# Reshaping a minibinder against a Planctomycetia zinc-finger protein

The starting design is a 78-residue minibinder that lays its fifth, sixth and seventh strands against a mostly helical patch of its target, a transcription factor zinc-finger domain-containing protein from Planctomycetia (possibly one domain of it).

Target: METARCPSCRSESVLTVDVLTGEGDGSLILRPRHCRAMGSGVGIRSPFSTCVSCGFVWTAIDPAALRDFIQRSGEEIARQQLDEFDRGPFRDLPDTDLAREIGAAIADVDARYRERPSAAIRRYRELRGVTWDQAHHDTRNWRRLTREEKLELFGWSPKKKTVADDFDSPFP

Starting binder: DRIIRIKMSPNITAIITIDDEEGIATVFVFVNGKLVFRKRFPKSYDLLLYLNDNGDLVVVLFDENGDEVFRKVIKKDQ

Structure prediction before any mutation:
């Protein structure tokens, strides 16, 4: 196993450390701002890493658990932030352009998937601006995803629709 | 037949050979010059090669229907 590098200063002087409470092993609870305190948040347990050179402390959480917590317990602004992150390059478009552009992006990926899944995954990665691992994961069952599931991948959440949206329903 | 050489990273090289007459492709993966992985598959299959966030090589095959039928992670470490 290679020595980890500090993500802040790139030093190789990295130690594994534990988070402790007065009772021993500690756990931290993360709650994104603008989320209700239902069930406290997303738990994080040891181990953590720390850089001896610059003092940076880090660990990783399960991103699925974080996303699930935001969907269940987030106020509208927190859920909107998550959707904006998922939109990537599309996040700055007006809502009227957004529906059209996301629809076109999904159609492009659909067409490429009919030819070759590898081309579709590559195109999805370009369109979303995500890593290869994320692109591969998101597209694993692309052919079986519903339109709503594909829209959610691009940050368009049908659950945010209201009665007013009935007049301007997204294209099929 | 055709040979495709791809340098995925400084120490990972993939070589794909395609035998058009037999309809068979083979992927070879070398790590630091050593052959560590080899797989034969129908040339009709779709092959995806990418480096994950750890720098390891991910090898994925999709069949003619577009279904993933093989996945392997090849560690960058010797």
């Amino acid at each position: 196993m290679e020595t980890a590098r500090c993500p802040s200063c790139r030093s190789e002087s990295v130690l594994t450390v534990d988070v402790l409470t007065g009772e021993g092993d500690g756990s931290l609870i993360l709650r994104p701002r603008h989320c209700r305190a239902m069930g406290s948040g997303v738990g994080i347990r040891s181990p953590f890493s720390t850089c001896v050179s610059c003092g940076f402390v880090w660990t990783a959480i399960d991103p699925a658990a974080l996303r699930d917590f935001i969907q269940r317990s987030g106020e509208e602004i927190a859920r909107q932030q998550l959707d904006e992150f998922d939109r990537g390059p599309f996040r700055d478009l007006p809502d009227t352009d957004l529906a059209r552009e996301i629809g076109a992006a999904i159609a492009d990926v659909d067409a490429r998937y009919r030819e070759r899944p590898s081309a579709a995954i590559r195109r999805y990665r370009e369109l979303r601006g995500v890593t290869w691992d994320q692109a591969h994961h998101d597209t694993r069952n692309w052919r079986r995803l519903t339109r709503e599931e594909k829209l959610e991948l691009f940050g368009w959440s049908p659950k945010k629709k209201t009665v007013a949206d009935d007049f301007d329903s997204p294209f099929p | 037949d055709r040979i495709i050489r791809i340098k995925m990273s400084p120490n990972i090289t993939a070589i794909i050979t395609i035998d058009d007459e037999e309809g068979i492709a083979t992927v070879f993966v070398f790590v630091n010059g050593k052959l560590v992985f080899r797989k034969r598959f129908p040339k009709s299959y779709d092959l995806l090669l990418y480096l994950n966030d750890n720098g390891d090589l991910v090898v994925v095959l999709f069949d003619e229907n577009g279904d993933e039928v093989f996945r392997k992670v090849i560690k960058k470490d010797q």

The binder's Leu48, Tyr50, Val60 and Phe62 cover the target's Pro117, Ile121, Trp132 and His136, with polar contacts around them. Below, residues numbered above 100 are the target's, and the rest are the binder's.

All structures are computed, and each change's effect is inferred from a prediction of the interface rather than measured. Each variant is compared with the parent, the best design so far.

## Lysine in place of Leu48, serine in place of Glu68

Leu48 rests against Ser118, Ile121 and Trp132, while Glu68 hydrogen-bonds to His136. This variant ranks far worse and cannot be placed reliably. Burying lysine's charge among nonpolar side chains is a likely cost, though either change could be responsible.

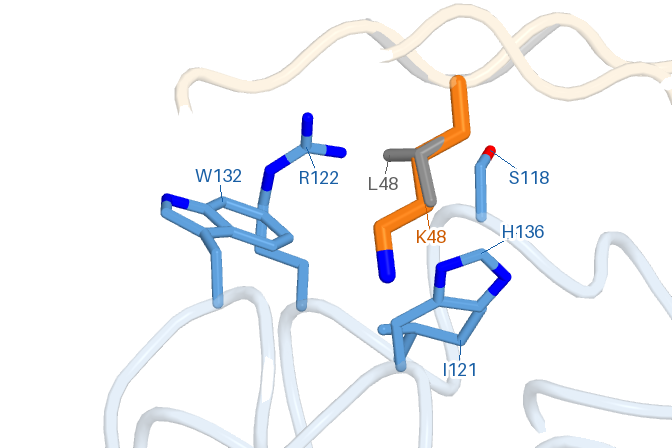
Lysine (orange) in place of Leu48 (gray), overlaid on the parent's pose near target Ser118, Ile121 and Trp132 (blue). Only one of the repeated predictions is pictured each time, with dashes for its possible hydrogen bonds; the text counts only contacts that most of the models share.

## Glutamine in place of Asp46, leucine in place of Phe62

Asp46 lies along Arg116 and Pro117 and hydrogen-bonds to Ser118's backbone and side chain. Phe62 covers Pro117 and Ile121. The model expects a much weaker binder and finds no dependable pose, perhaps because both sides of Pro117 are disturbed.

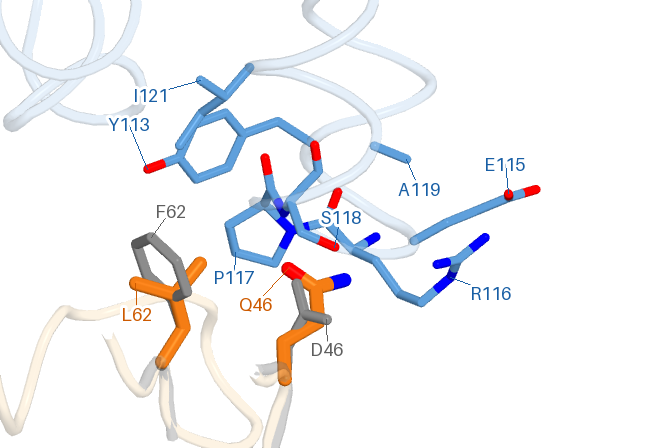
Glutamine and leucine in place of Asp46 and Phe62, overlaid on the parent's pose near Pro117, Ser118 and Ile121.

## Leucine in place of Phe62

Here only the ring over Pro117 and Ile121 changes. That alone is predicted to be strongly deleterious, leaving the pose uncertain. Leucine is hydrophobic too, so the ring's reach and flat face probably matter.

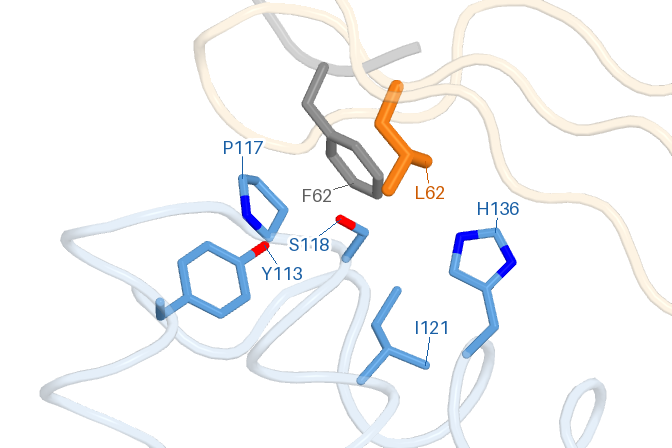
Leucine in place of Phe62, beside Pro117 and Ile121.

## Lysine in place of both Leu48 and Arg71

Leu48 meets Ile121 and Trp132; Arg71 touches His136, near the similarly charged Arg140. By the model, the variant is far less likely to bind, and no clear pose emerges. Since position 71 keeps its charge, Lys48 is the likelier cause.

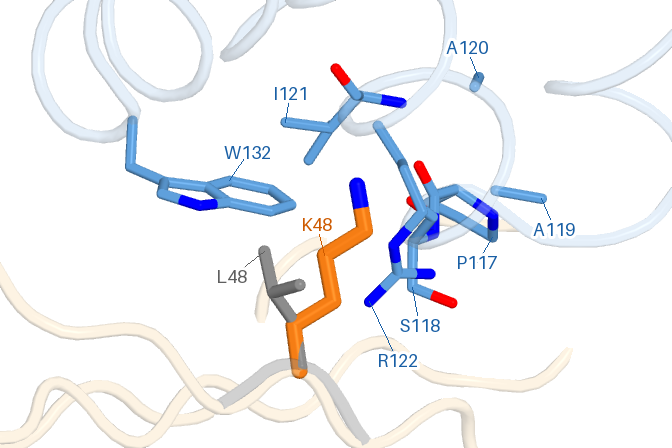
Lysine in place of Leu48, overlaid on the parent's pose near Ile121 and Trp132.

## Glycine in place of Asp46, alanine in place of Asp53

Asp46 bonds to Ser118, whereas Asp53 sits near another acid, Asp133. The pair ranks much worse, with no trustworthy placement. Losing the Ser118 hydrogen bonds may outweigh any relief from repulsion.

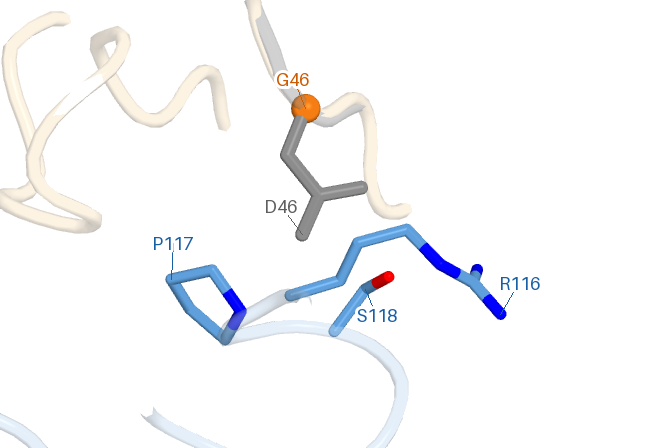
Glycine in place of Asp46, overlaid on the parent's pose near Arg116, Pro117 and Ser118.

## Tryptophan in place of Arg71

Arg71 leans on His136 while holding a positive charge near Arg140. The change is predicted to be beneficial and is carried forward. Trp71 still contacts His136, so the gain plausibly comes from keeping that contact without the repulsion.

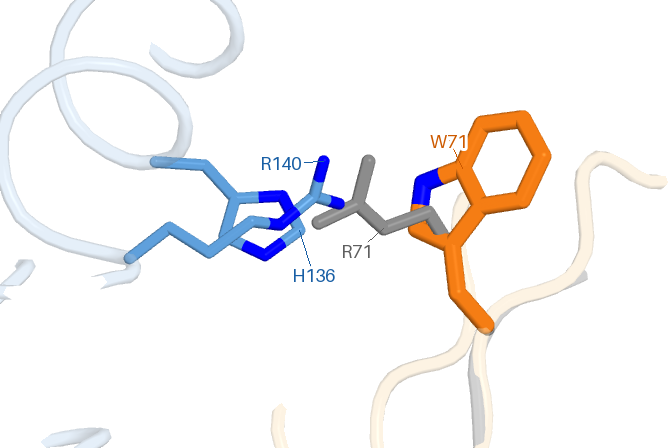
Tryptophan in place of Arg71, near His136 and Arg140, with the parent overlaid on the new pose.

## Histidine in place of Asn52, asparagine in place of Glu68

Asn52 grazes Asp133. In this parent, Glu68 bonds to His136 and forms a salt bridge with Arg140. The variant is expected to be a far weaker binder, its pose unresolved. Shorter, neutral asparagine cannot keep the salt bridge, although His52 may also contribute.

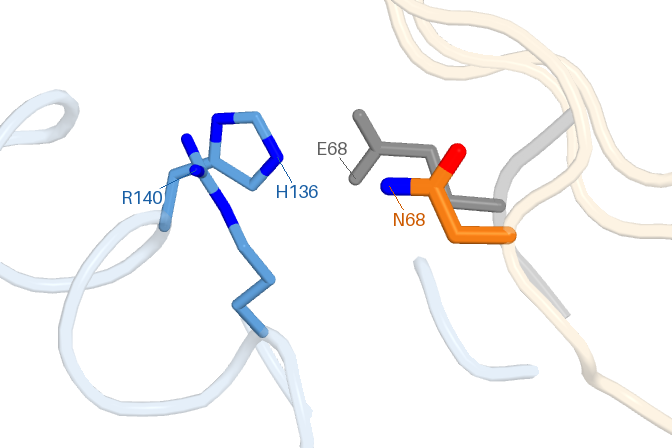
Asparagine in place of Glu68, near His136 and Arg140.

## Valine in place of Phe62

Phe62 still spans Pro117 and Ile121. Valine ranks far worse and yields no reliable complex. As with leucine, a smaller aliphatic group seems unable to stand in for the ring.

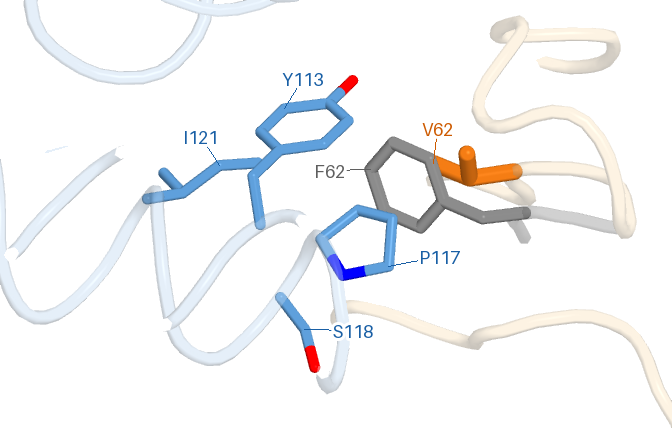
Valine in place of Phe62, beside Pro117 and Ile121.

## Serine in place of Asp46, leucine in place of Phe62

The old residues hold Ser118, Pro117 and Ile121. Predicted binding is much weaker, with no settled pose. Leu62 was deleterious alone, so this says little about serine.

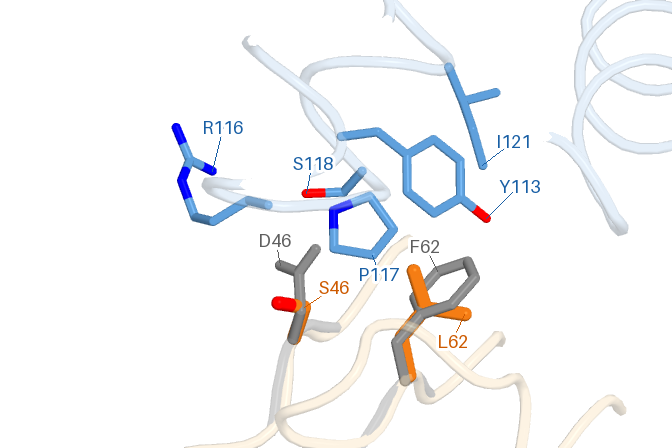
Serine and leucine in place of Asp46 and Phe62, overlaid on the parent's pose near Pro117, Ser118 and Ile121.

## Leucine in place of Val60

Val60 sits against His136. The change is predicted to be neutral, and the parent stays. Leu60 also touches His136, but Tyr50 loses its packing and hydrogen bond there, suggesting that the extra bulk merely displaces a neighbor.

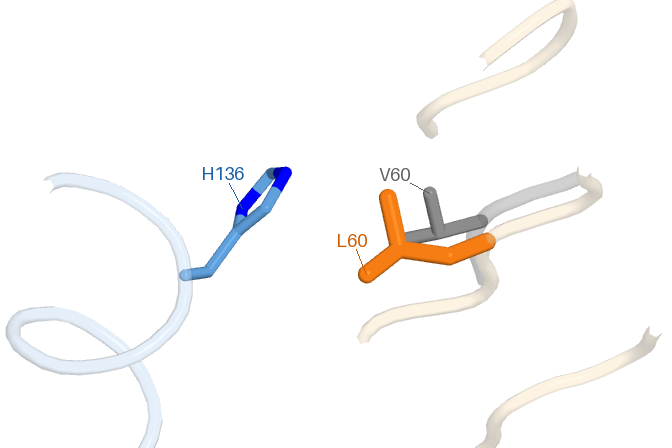
Leucine in place of Val60, beside His136.

## Tyrosine in place of Phe28, leucine in place of Gly66

Phe28 has no consistent target contact, and Gly66, in a loop, only brushes Tyr113, Pro117 and Arg143. This variant ranks better and becomes the parent. Leu66 settles against Arg114 and Pro117, while Tyr28 stays out of the interface. The added packing is the likely reason, though neither change is tested alone.

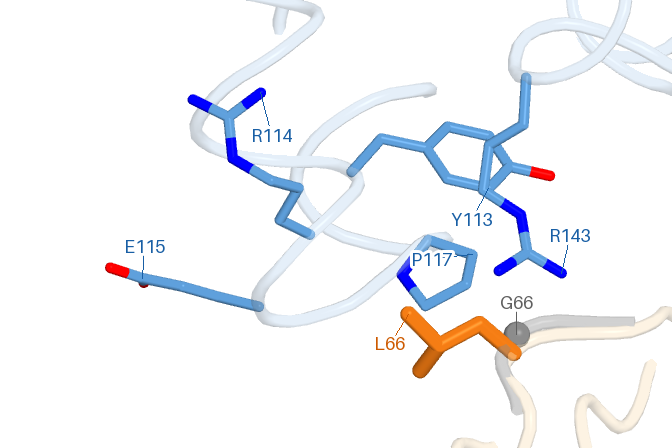
Leucine in place of Gly66, near Arg114 and Pro117.

## Glutamate in place of Pro10

Pro10 occupies a loop without lasting target contact. The ranking hardly moves, and the change is not kept. Glu10 finds no partner either, which probably explains the indifference.

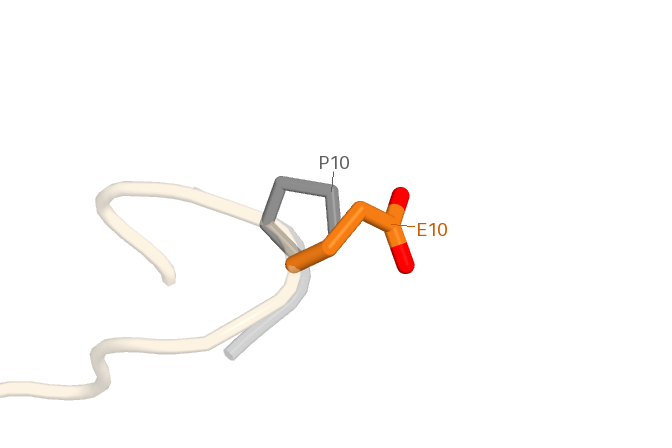
Glutamate in place of Pro10, with the parent overlaid on the new pose and no target residue nearby.

## Proline in place of Leu51, serine in place of Asn52

Late in the fifth strand, Leu51 skims Trp132 and Asn52 skims Asp133. The variant is expected to be a stronger binder, and both changes are kept. Pro51 now presses against Trp132, while Ser52 remains marginal. Asp53 gains a hydrogen bond to Thr131 and a backbone hydrogen bond to Asp133, though Tyr50 loses its bond to Asp133. Proline often disrupts strands, but here the pair may shape the following loop to fit the target.

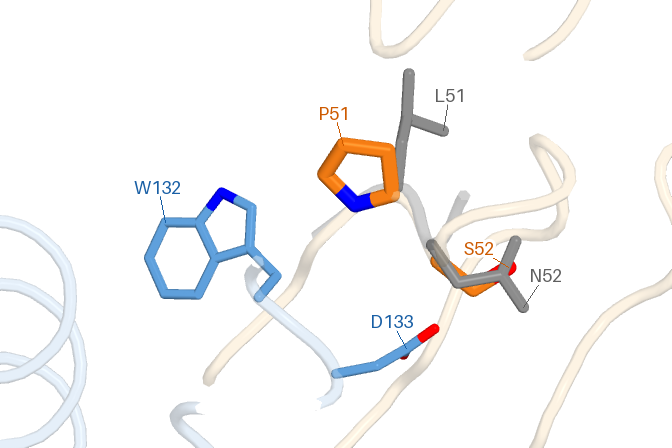
Proline and serine in place of Leu51 and Asn52, beside Trp132 and Asp133.

## Leucine in place of Arg2, serine in place of Asp46

Arg2 lies outside the interface. Asp46 now pairs with Arg116's charge as well as bonding to Ser118. The combination is predicted to be highly deleterious. Leu2 makes no steady contact, Ser46 only grazes Arg116 and Pro117, and Leu48 slips off Ile121. Serine apparently lacks the reach and charge to anchor this edge.

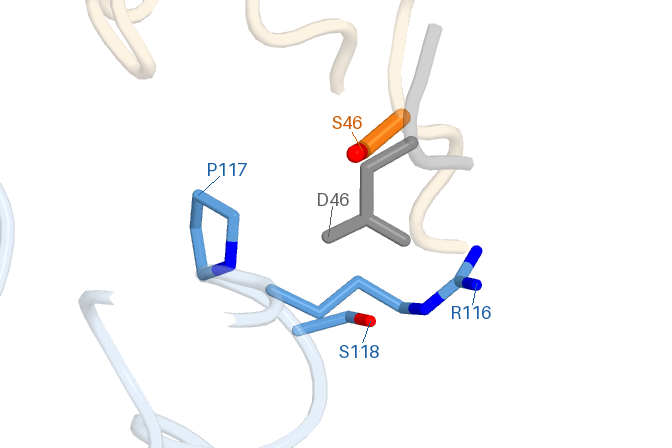
Serine in place of Asp46, near Arg116, Pro117 and Ser118.

## Methionine in place of Asp20, glutamine in place of Asp46

Asp20 has no regular target partner, while Asp46 grips Arg116 and Ser118. The model finds binding much less likely. Met20 stays uninvolved; Gln46 touches Arg116 but bonds to Glu115's backbone instead of Ser118, and both Leu48 and Phe62 lose Ile121. The longer, neutral side chain may shift the sheet out of position.

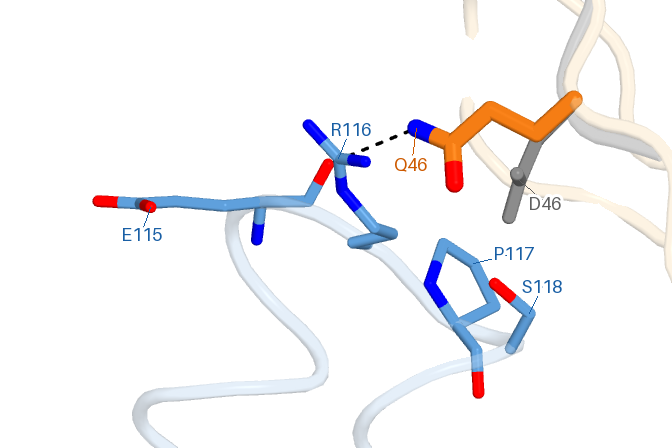
Glutamine in place of Asp46, near Glu115, Arg116 and Ser118, with the parent overlaid on the new pose.

## Tyrosine in place of Leu48, serine in place of Tyr50

Both old residues touch Trp132, and Tyr50 also meets Asp133 and bonds to His136. This variant ranks far worse. Tyr48 keeps leucine's partners and adds Arg122, and both new residues hydrogen-bond to Arg125. However, position 50 gives up its old contacts, Pro51 leaves Trp132, and Asp53 trades its bonds to Thr131 and Asp133 for others. The new contacts apparently do not repay the lost fit.

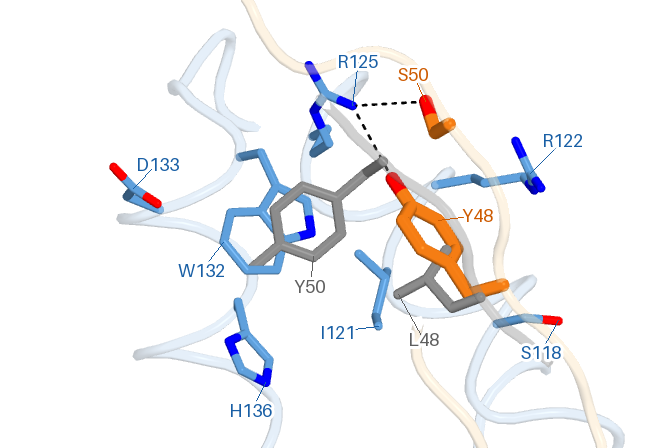
Tyrosine and serine in place of Leu48 and Tyr50, near Arg125, Trp132 and His136.

## Tyrosine in place of Leu48, glutamine in place of Glu68

Leu48 nestles by Ile121 and Trp132, and Glu68 links His136 and Arg140. A much weaker binder is predicted, without a credible pose. Crowding at position 48, the lost charge at 68, or both could explain it.

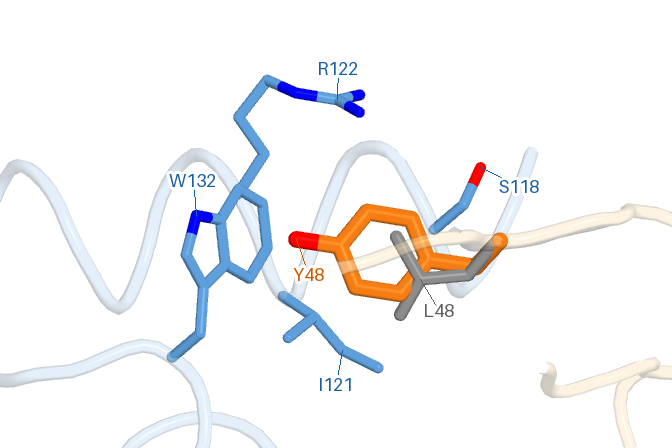
Tyrosine in place of Leu48, overlaid on the parent's pose near Ile121 and Trp132.

## Methionine in place of both Arg2 and Leu66

Arg2 is off the interface; Leu66 contacts Arg114 and Pro117, and its backbone bonds to Arg143. The predicted effect is neutral, so the parent stands. Met2 gains no partner, and Met66 keeps Pro117 and Arg143 while exchanging Arg114 for Glu115. Either nonpolar side chain seems to serve.

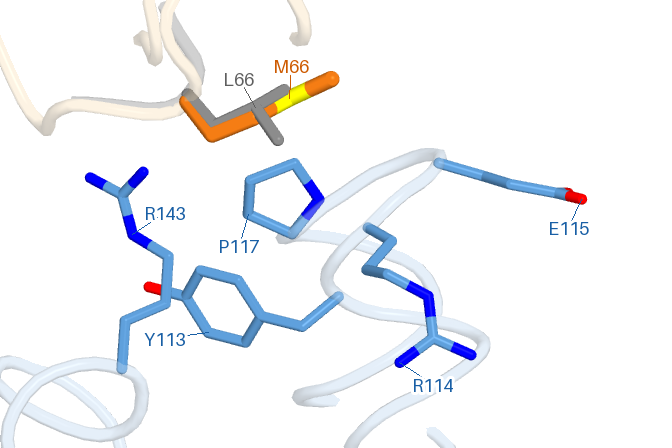
Methionine in place of Leu66, near Glu115, Pro117 and Arg143, with the parent overlaid on the new pose.

## The final design

The best design carries Tyr28, Pro51, Ser52, Leu66 and Trp71. It ranks far better than the start, and its interface is predicted with confidence.

Final binder: DRIIRIKMSPNITAIITIDDEEGIATVYVFVNGKLVFRKRFPKSYDLLLYPSDNGDLVVVLFDENLDEVFWKVIKKDQ

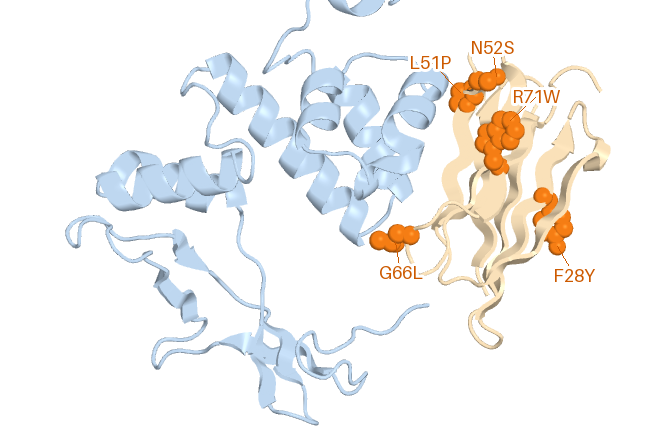
The final complex, with the target pale blue, the binder pale orange and the changed side chains as orange spheres.

## What this target wants

The predictions favor aspartate at position 46 to engage Arg116 and Ser118, leucine at 48 against Ile121 and Trp132, and phenylalanine at 62 over Pro117 and Ile121. Tyr50 and Glu68 hold His136, with Glu68 also pairing with Arg140. Of these binder positions, only 62 is tested in isolation.

Around that core, the model prefers a sizable nonpolar residue at 66, proline and serine together at 51 and 52, and tryptophan over arginine at 71, near Arg140. It disfavors smaller aliphatic residues at 62, as well as variants that remove the acid at 46 or 68, put lysine or tyrosine at 48, or strip the ring from 50.